# Side-chain variants of a minibinder against an Hsp90 activator homologue

The target was the Activator of Hsp90 ATPase homologue 1/2-like C-terminal domain-containing protein.

Target sequence: MNETRSVVVEREIAHPPEKIWRALTQPHLMEEWLMKNDFSPVVGHRFNLRGEWGGVLDCEVLAVEPNKRLSYAWNFAHEDPAYDLKSVVTFTLVPTSTGTQLRMEQVGFRPDQRQAYGGAKAGWQQFFENLERVLAGLN

Starting binder: MSEEEEFEALVEEAKRRYREFRPPKLHTPEEIEEALRRQVAWFRSMGFDLSDEDARDGLFFYALTALNPPR

Co-folded model of the target and the binder:
Amino acid sequence: MNETRSVVVEREIAHPPEKIWRALTQPHLMEEWLMKNDFSPVVGHRFNLRGEWGGVLDCEVLAVEPNKRLSYAWNFAHEDPAYDLKSVVTFTLVPTSTGTQLRMEQVGFRPDQRQAYGGAKAGWQQFFENLERVLAGLN
Amino acid sequence: MSEEEEFEALVEEAKRRYREFRPPKLHTPEEIEEALRRQVAWFRSMGFDLSDEDARDGLFFYALTALNPPR
């Protein structure tokens, strides 16, 4: 088993799973809290996340359980192993009495990928803050 | 420090980190600086707290995605 690290971010969100699911899976909503993209909720669909800086991440949908679980590869190919990121992002949504427990886990950070790991820790916190703002403005 | 001064300071730190990691020489100095400036601007626009070292680590790592796009 390869030694890798994971990042986990969890939030109780005061919205039903169906609403959160829309924000996780509709490209125009994903653009508001994450990045520009051509996502489609179809297992095997390859898509990109595109940053304003010009960067591109290679992604592939791995699992789709409507309103419950979404998983996709989050990759960046590079000749230097420290920057050759192979990872998987998984969202899980569990209904609660007051909303939804949303959990993101990103796995696959090797020990020599400290910058990518640190960036994911800070990044998913900020992305989820922005996601909550998007949800608050969404019908 | 003004917002413009903070922005330029972040760009200079990104340039320093870029040089320290000796990345592949795939781009001109002008292309490198432009990508780093866009990255700093994006991180600030998204609300990142760039006094946080983890956020800065992410900024630098993802700057490389512009300089060495996916195959």

All structures and binding outcomes here were predicted by computation, and none was measured.

1. The first variant put histidine in place of the binder's Pro24, glutamate in place of Asp54 and histidine in place of Asp57. Loop residue Pro24 had rested against target His78; in helix 3, Asp54 had formed a salt bridge with target Lys121 and Asp57 had touched target Gln115. Predicted affinity was essentially unchanged, so the starting design remained the parent. Glu54 kept the salt bridge while both histidines made little contact, suggesting that the weakened contacts mattered little here.

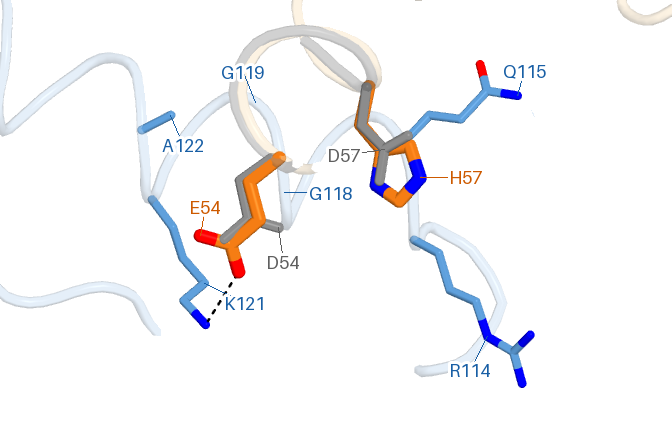
Glutamate in place of Asp54 and histidine in place of Asp57 near target Gln115 and Lys121, with old side chains gray, new ones orange and target residues blue. Here and below, any dashes link polar atoms that lie close in one sampled model; the text counts only contacts that most of the models share.

2. In the binder's tail, methionine went in place of Asn68, which had leaned on target His78, and glutamine in place of Arg71, which had grazed target His78 and Glu79. The variant scored level with the parent and was set aside. Met68 met target Phe76 instead, perhaps an even trade.

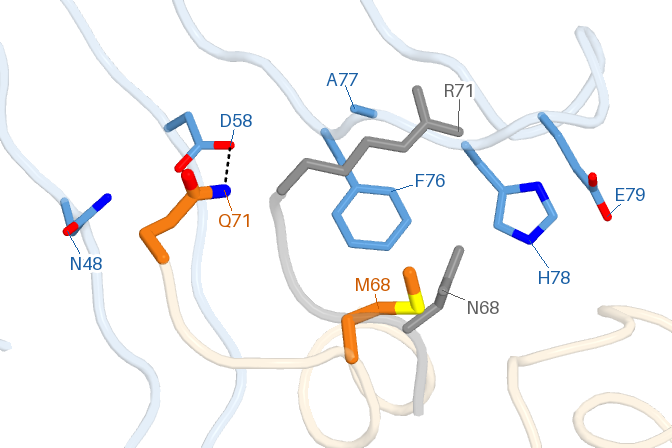
Methionine in place of Asn68 and glutamine in place of Arg71, near target Asp58, Phe76 and His78.

3. Binder helix 2 received lysine in place of Trp42 and valine in place of Met46. Trp42 had lain against target Glu52, Trp53 and Phe127, while Met46 had touched Phe127 and made backbone hydrogen bonds to target Gln126 and Asn130. The calculation disfavored the pair. No reliable pose emerged, but a charged residue and a shorter one would plausibly cover this aromatic patch poorly.

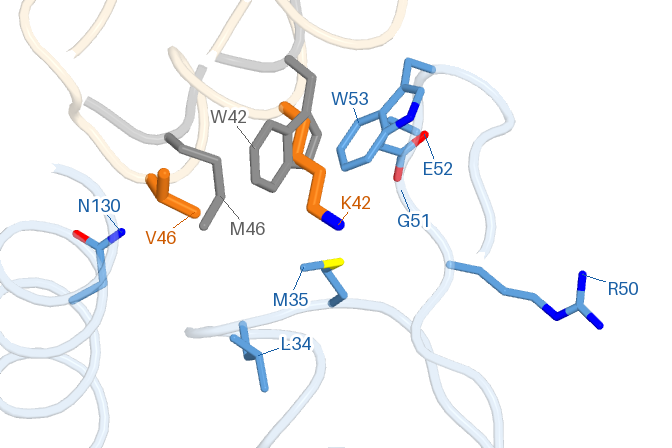
Lysine in place of Trp42 and valine in place of Met46, laid onto the parent's pose near target Met35, Trp53 and Asn130.

4. Threonine went in place of Ala66, which had sat in helix 3 against target Trp53 and Gly54, and arginine in place of Asn68, beside target His78. Predicted affinity held steady and the parent stayed. Thr66 hydrogen-bonded to target Trp53 and Arg68 paired with target Asp58; such polar bonds may only repay the cost of shedding water.

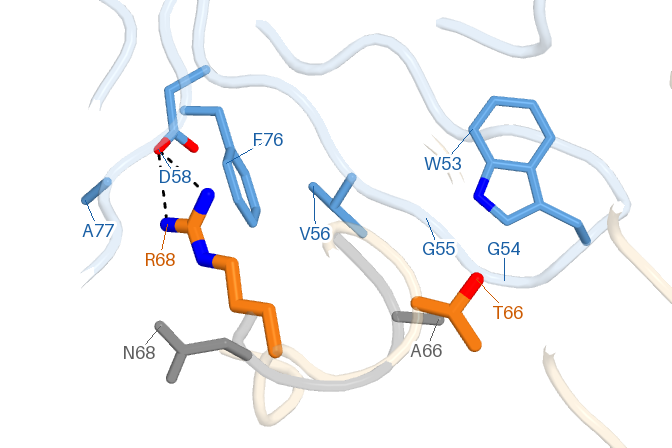
Threonine in place of Ala66 and arginine in place of Asn68, near target Trp53, Asp58 and Phe76.

5. This variant carried valine in place of Asp52, a loop residue that had skimmed target Ala122, and isoleucine in place of Phe60, which had contacted target Gln115 from helix 3. It was a poorer predicted binder. Its placement was uncertain, leaving the cause unexplained.

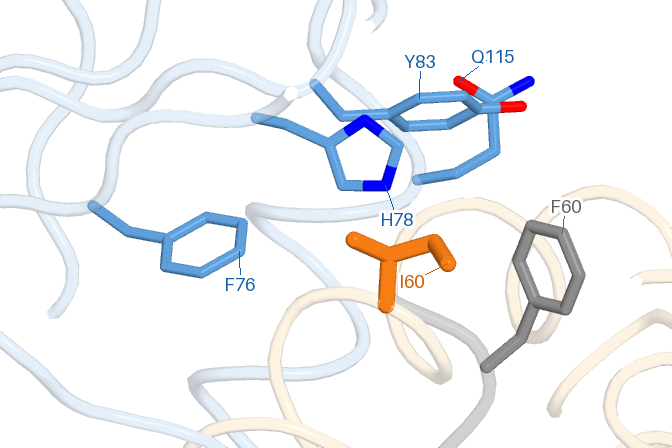
Isoleucine in place of Phe60, near target Tyr83 and Gln115.

6. The binder took tryptophan in place of Arg38, histidine in place of Gly58 and valine in place of Pro70. Arg38 in helix 2 had lain on target Trp53, Gly58 in helix 3 had brushed target Gln115 and Gly119, and Pro70 had lacked a lasting partner. The variant scored below the parent. It had no dependable pose; one possibility is that histidine crowded the target helix facing position 58.

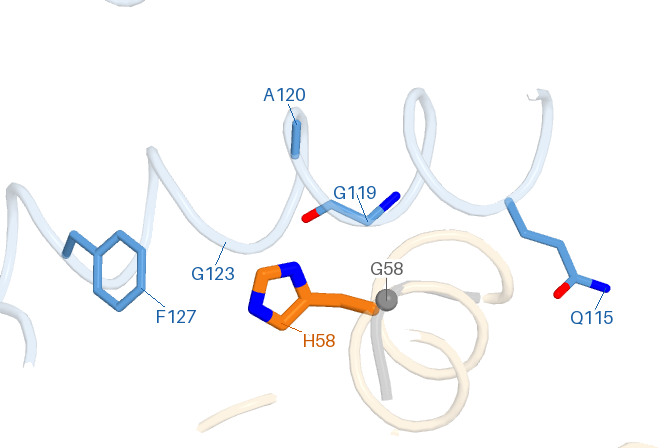
Histidine in place of Gly58, near target Gln115, Gly119 and Gly123.

7. Asparagine went in place of Phe48, glutamine in place of Asp57 and tyrosine in place of Gly58. Loop residue Phe48 had covered target Gly123 and Gln126, and the other two had bordered target Gln115. Predicted affinity decreased. The complex could not be modelled reliably, though lost nonpolar cover at 48 and crowding at 58 were both plausible causes.

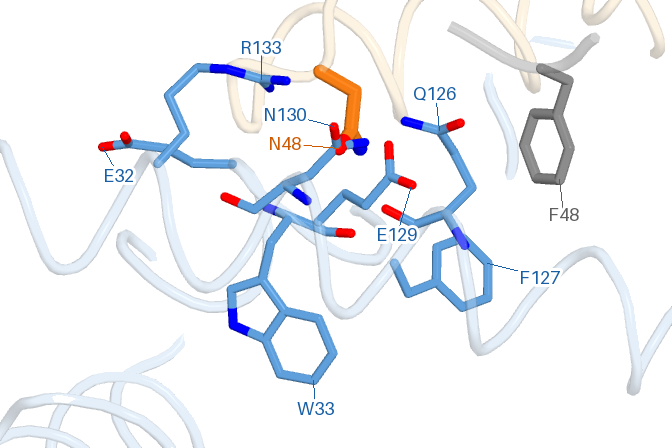
Asparagine in place of Phe48, laid onto the parent's pose near target Gln126 and Phe127.

8. Helix 3 received alanine in place of Gly58, tyrosine in place of Phe61 and phenylalanine in place of Tyr62. Gly58 had grazed target Gly119, Phe61 had nestled among target Tyr83, Leu85, Gln115 and Ala116, and Tyr62 had engaged target Trp53, Leu57 and Trp74. The calculation was indifferent, and the parent stayed. Ala58 gained packing against Gly119, Tyr61 kept only Gln115 and Ala116, and Phe62 kept only Trp53, so gains and losses may have cancelled.

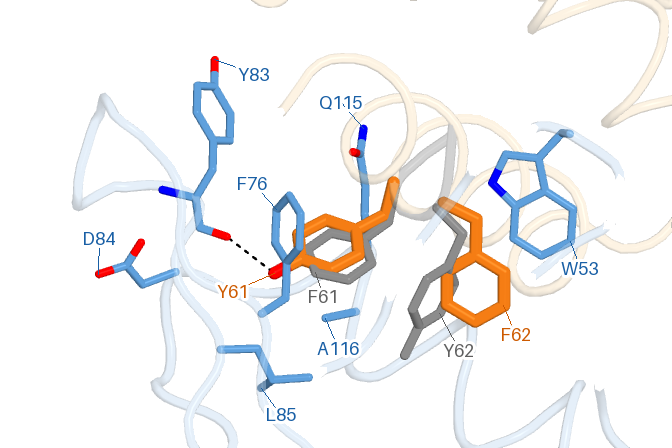
Tyrosine in place of Phe61 and phenylalanine in place of Tyr62, near target Trp53, Tyr83 and Gln115.

9. Methionine went in place of Phe21 in helix 1, and tyrosine in place of Phe61. Both old rings had touched target Tyr83 and Gln115. Predicted affinity increased greatly, and this variant became the parent. Tyr61 hydrogen-bonded to the backbone of target Tyr83, while Met21 packed against that same residue. Flexible methionine may have let the new hydroxyl settle, although neither mutation was tested alone.

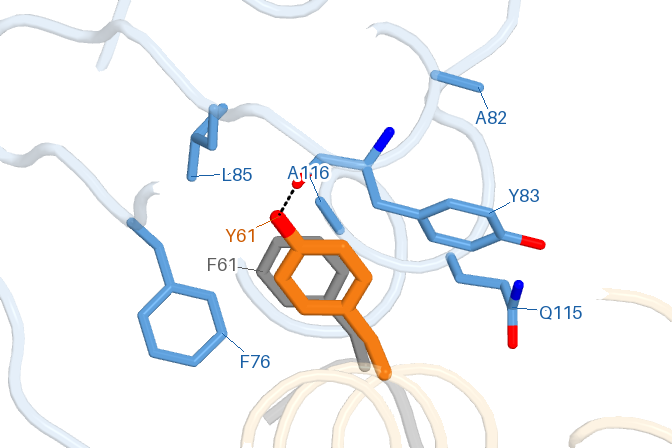
Tyrosine in place of Phe61, near target Tyr83, Gln115 and Ala116.

10. The next variant had asparagine in place of Arg22, a loop residue without a steady partner, and methionine in place of Thr65, which had met target Phe76 and Tyr83 from helix 3. The pair was expected to hurt. Met65 reached target Leu57 and Phe76, but binder Trp42, Met46 and Phe48 lost target Met35, Trp33 and Phe127 respectively, which may have outweighed the gain.

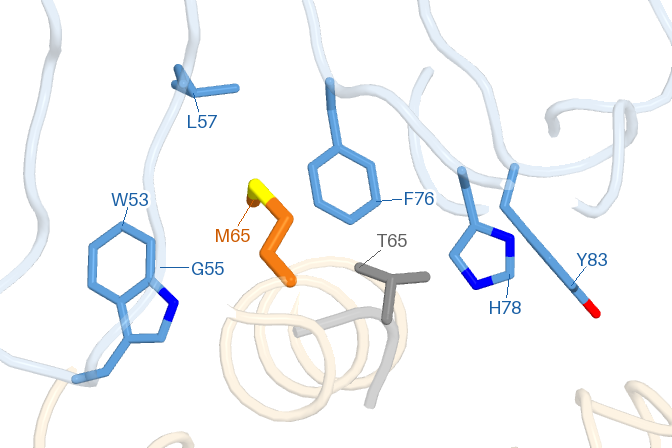
Methionine in place of Thr65, near target Leu57, Phe76 and Tyr83.

11. Asparagine went in place of Gly47, tyrosine in place of Asp57 and phenylalanine in place of Arg71. Loop residue Gly47 had skimmed target Gln126, Asp57 had rested on target Gln115, and Arg71 had made no lasting contact. The variant scored far below the parent. Without a trustworthy pose, contacts could not explain the drop.

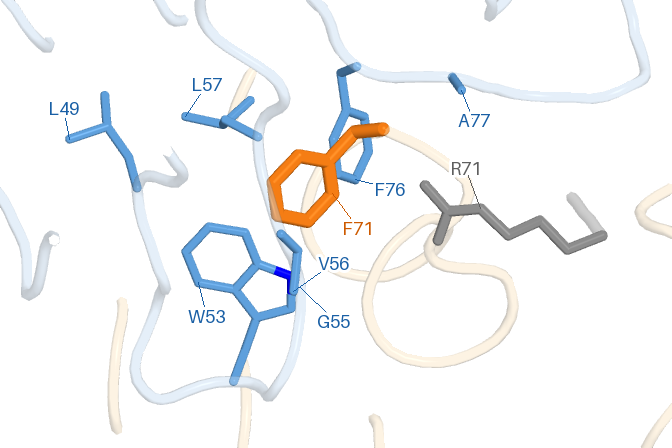
Phenylalanine in place of Arg71, laid onto the parent's pose near target Val56, Leu57 and Phe76.

12. The mutations were serine in place of Arg17, leucine in place of Met46 and phenylalanine in place of Tyr62. Arg17 in helix 1 had brushed target Gln115, Met46 had touched target Trp33 and Phe127, and Tyr62 had hydrogen-bonded to target Trp74. Predicted affinity decreased sharply. Leu46 lost both aromatic partners and the bond to target Asn130, Phe62 lost target Leu57 and Trp74, and binder Phe48 left Phe127. Thinner packing across the site was a likely cause.

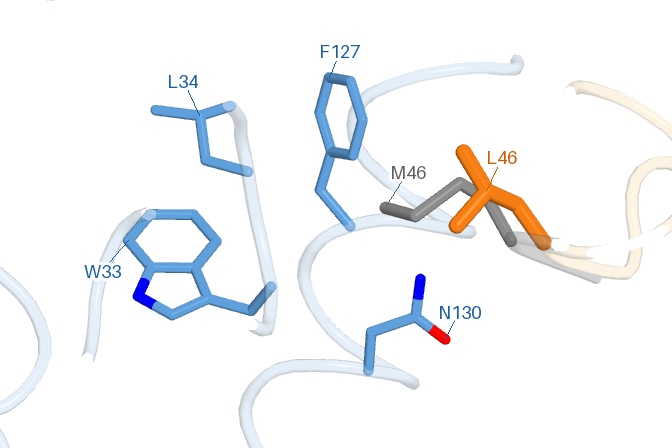
Leucine in place of Met46, near target Trp33, Phe127 and Asn130.

13. Glutamine went in place of Phe48, which had covered target Gly123, Gln126 and Phe127, and tryptophan in place of Asp54, the salt-bridge partner of target Lys121. This was a poorer predicted binder. The pose shifted, with Gln48 nearly out of contact and Trp54 lying against target Tyr117, Gly118 and Lys121. The new packing apparently did not replace the lost aromatic cover and charge pair.

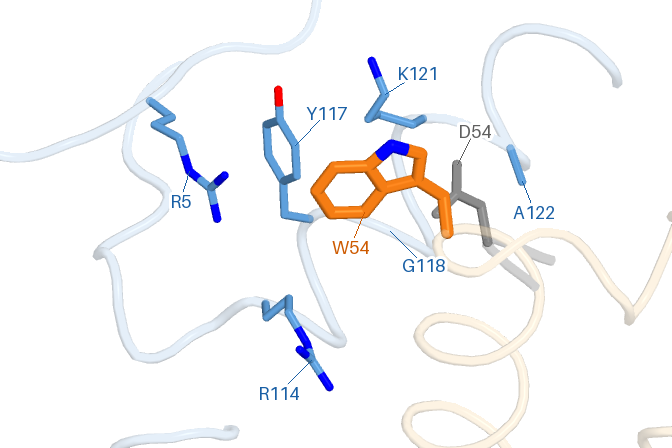
Tryptophan in place of Asp54, near target Tyr117, Gly118 and Lys121.

14. Helix 3 took alanine in place of Gly58, phenylalanine in place of Tyr62 and methionine in place of Thr65. Gly58 had grazed target Gly119, Tyr62 had engaged target Trp53, Leu57 and Trp74, and Thr65 had touched target Phe76 and Tyr83. The calculation strongly disfavored the set. Ala58 and Met65 added packing, but Phe62 kept only Trp53, and the losses at binder positions 42, 46 and 48 from variant 10 recurred. Since the first two mutations were tolerated in variant 8, their effect probably depended on their neighbours.

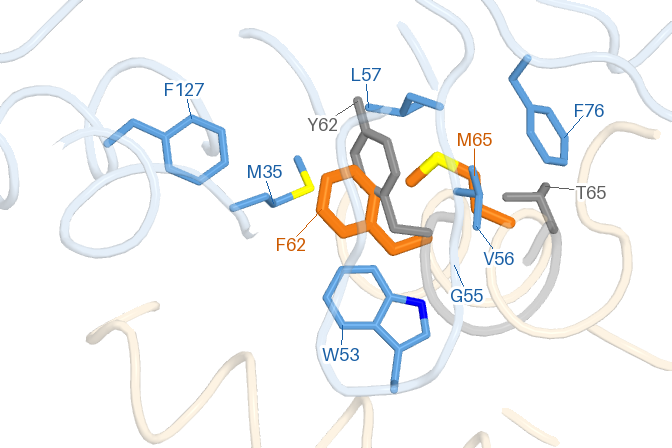
Methionine in place of Thr65 and phenylalanine in place of Tyr62 near target Trp53, Leu57 and Phe76, with the parent laid onto the new pose.

15. Alanine went in place of Gln39, which had leaned on target Trp53 from helix 2, and methionine in place of Thr65, beside target Phe76 and Tyr83. The variant scored about even with the parent and was not kept. Ala39 scarcely reached Trp53, whereas Met65 spanned target Trp53, Leu57 and Phe76, possibly compensating.

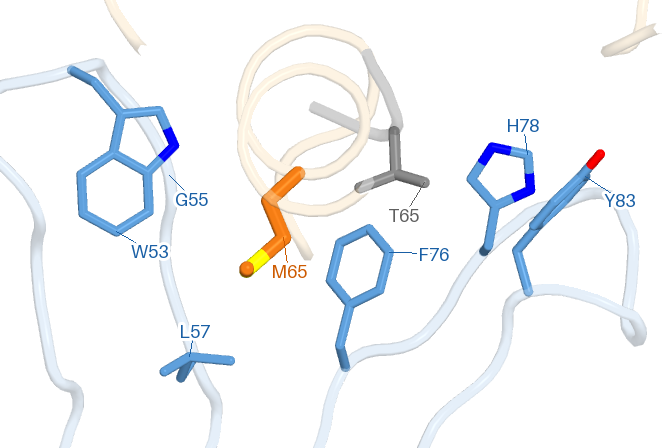
Methionine in place of Thr65, near target Trp53, Leu57 and Phe76.

16. This variant combined asparagine in place of Arg22, valine in place of Phe60 and methionine in place of Thr65. Arg22 had lacked a steady partner, Phe60 had only brushed target Gln115, and Thr65 had touched target Phe76 and Tyr83. It was a far better predicted binder and became the parent. Met21 and Asn22 made backbone hydrogen bonds to target Tyr83, and Met65 covered target Trp53, Leu57 and Phe76, though Tyr62 lost its bond to target Trp74. Only Val60 distinguished this sequence from variant 10, so it made the difference in this background. It hardly contacted the target, suggesting that its smaller size let neighbouring residues seat better.

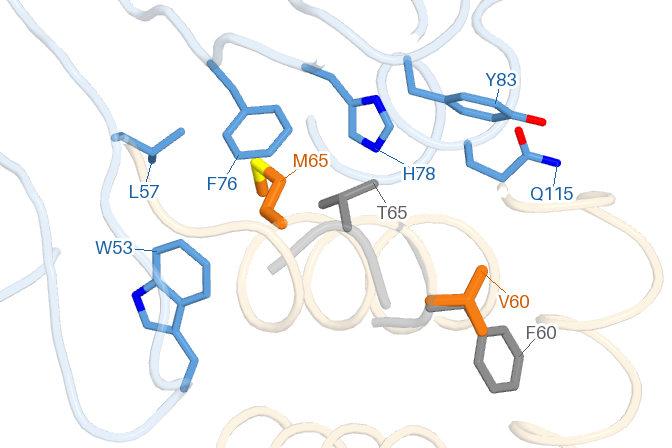
Methionine in place of Thr65 and valine in place of Phe60, near target Trp53, Phe76, Tyr83 and Gln115.

17. Tyrosine went in place of Phe48, alanine in place of Asp57 and aspartate in place of Asn68. Phe48 had covered target Ala122, Gly123, Gln126 and Phe127, Asp57 had paired with target Arg114, and Asn68 had touched target His78. Predicted affinity decreased steeply. Tyr48 lost Phe127, the salt bridge vanished, Asp68 made only glancing contact, and binder Met21 and Asn22 lost their bonds to target Tyr83. Several of these losses probably contributed.

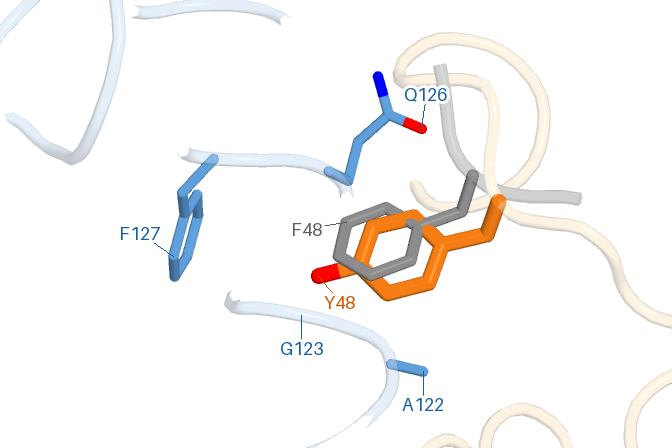
Tyrosine in place of Phe48, near target Ala122, Gly123, Gln126 and Phe127.

Variant 16 was the best predicted binder overall and scored far above the start, carrying Met21, Asn22, Val60, Tyr61 and Met65 in a confidently modelled complex.

Final binder: MSEEEEFEALVEEAKRRYREMNPPKLHTPEEIEEALRRQVAWFRSMGFDLSDEDARDGLVYYALMALNPPR

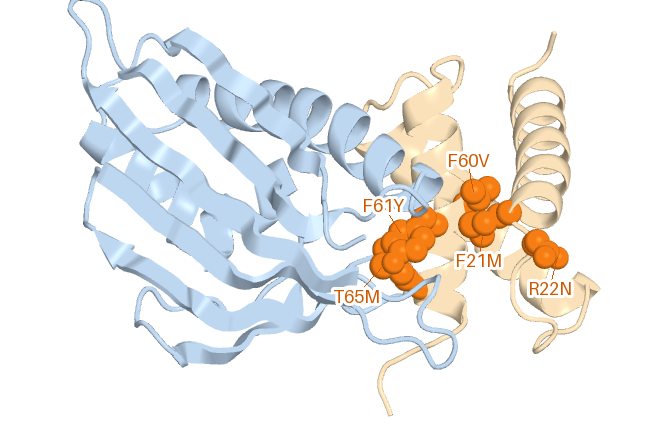
The final complex, with the target pale blue, the binder pale orange and side chains that differ from the start as orange spheres.

The predictions favored a binder that surrounded target Trp53 with large side chains, notably Trp42 and Tyr62, and covered target Phe127 with nonpolar Met46 and Phe48. Near target Tyr83, they favored a hydrogen-bonding tyrosine at binder position 61 together with flexible methionine at 21. Methionine at 65, reaching target Leu57 and Phe76, and asparagine at 22 were favored together only with the smaller valine at 60. Acidic side chains at binder positions 54 and 57 complemented target Lys121 and Arg114.

The calculation disfavored variants with bulky residues at binder position 58, polar groups at 48, lysine at 42 or branched side chains at 46, and never favored one with phenylalanine at 62. Those mutations always came with others, so each warning was an inference from combinations.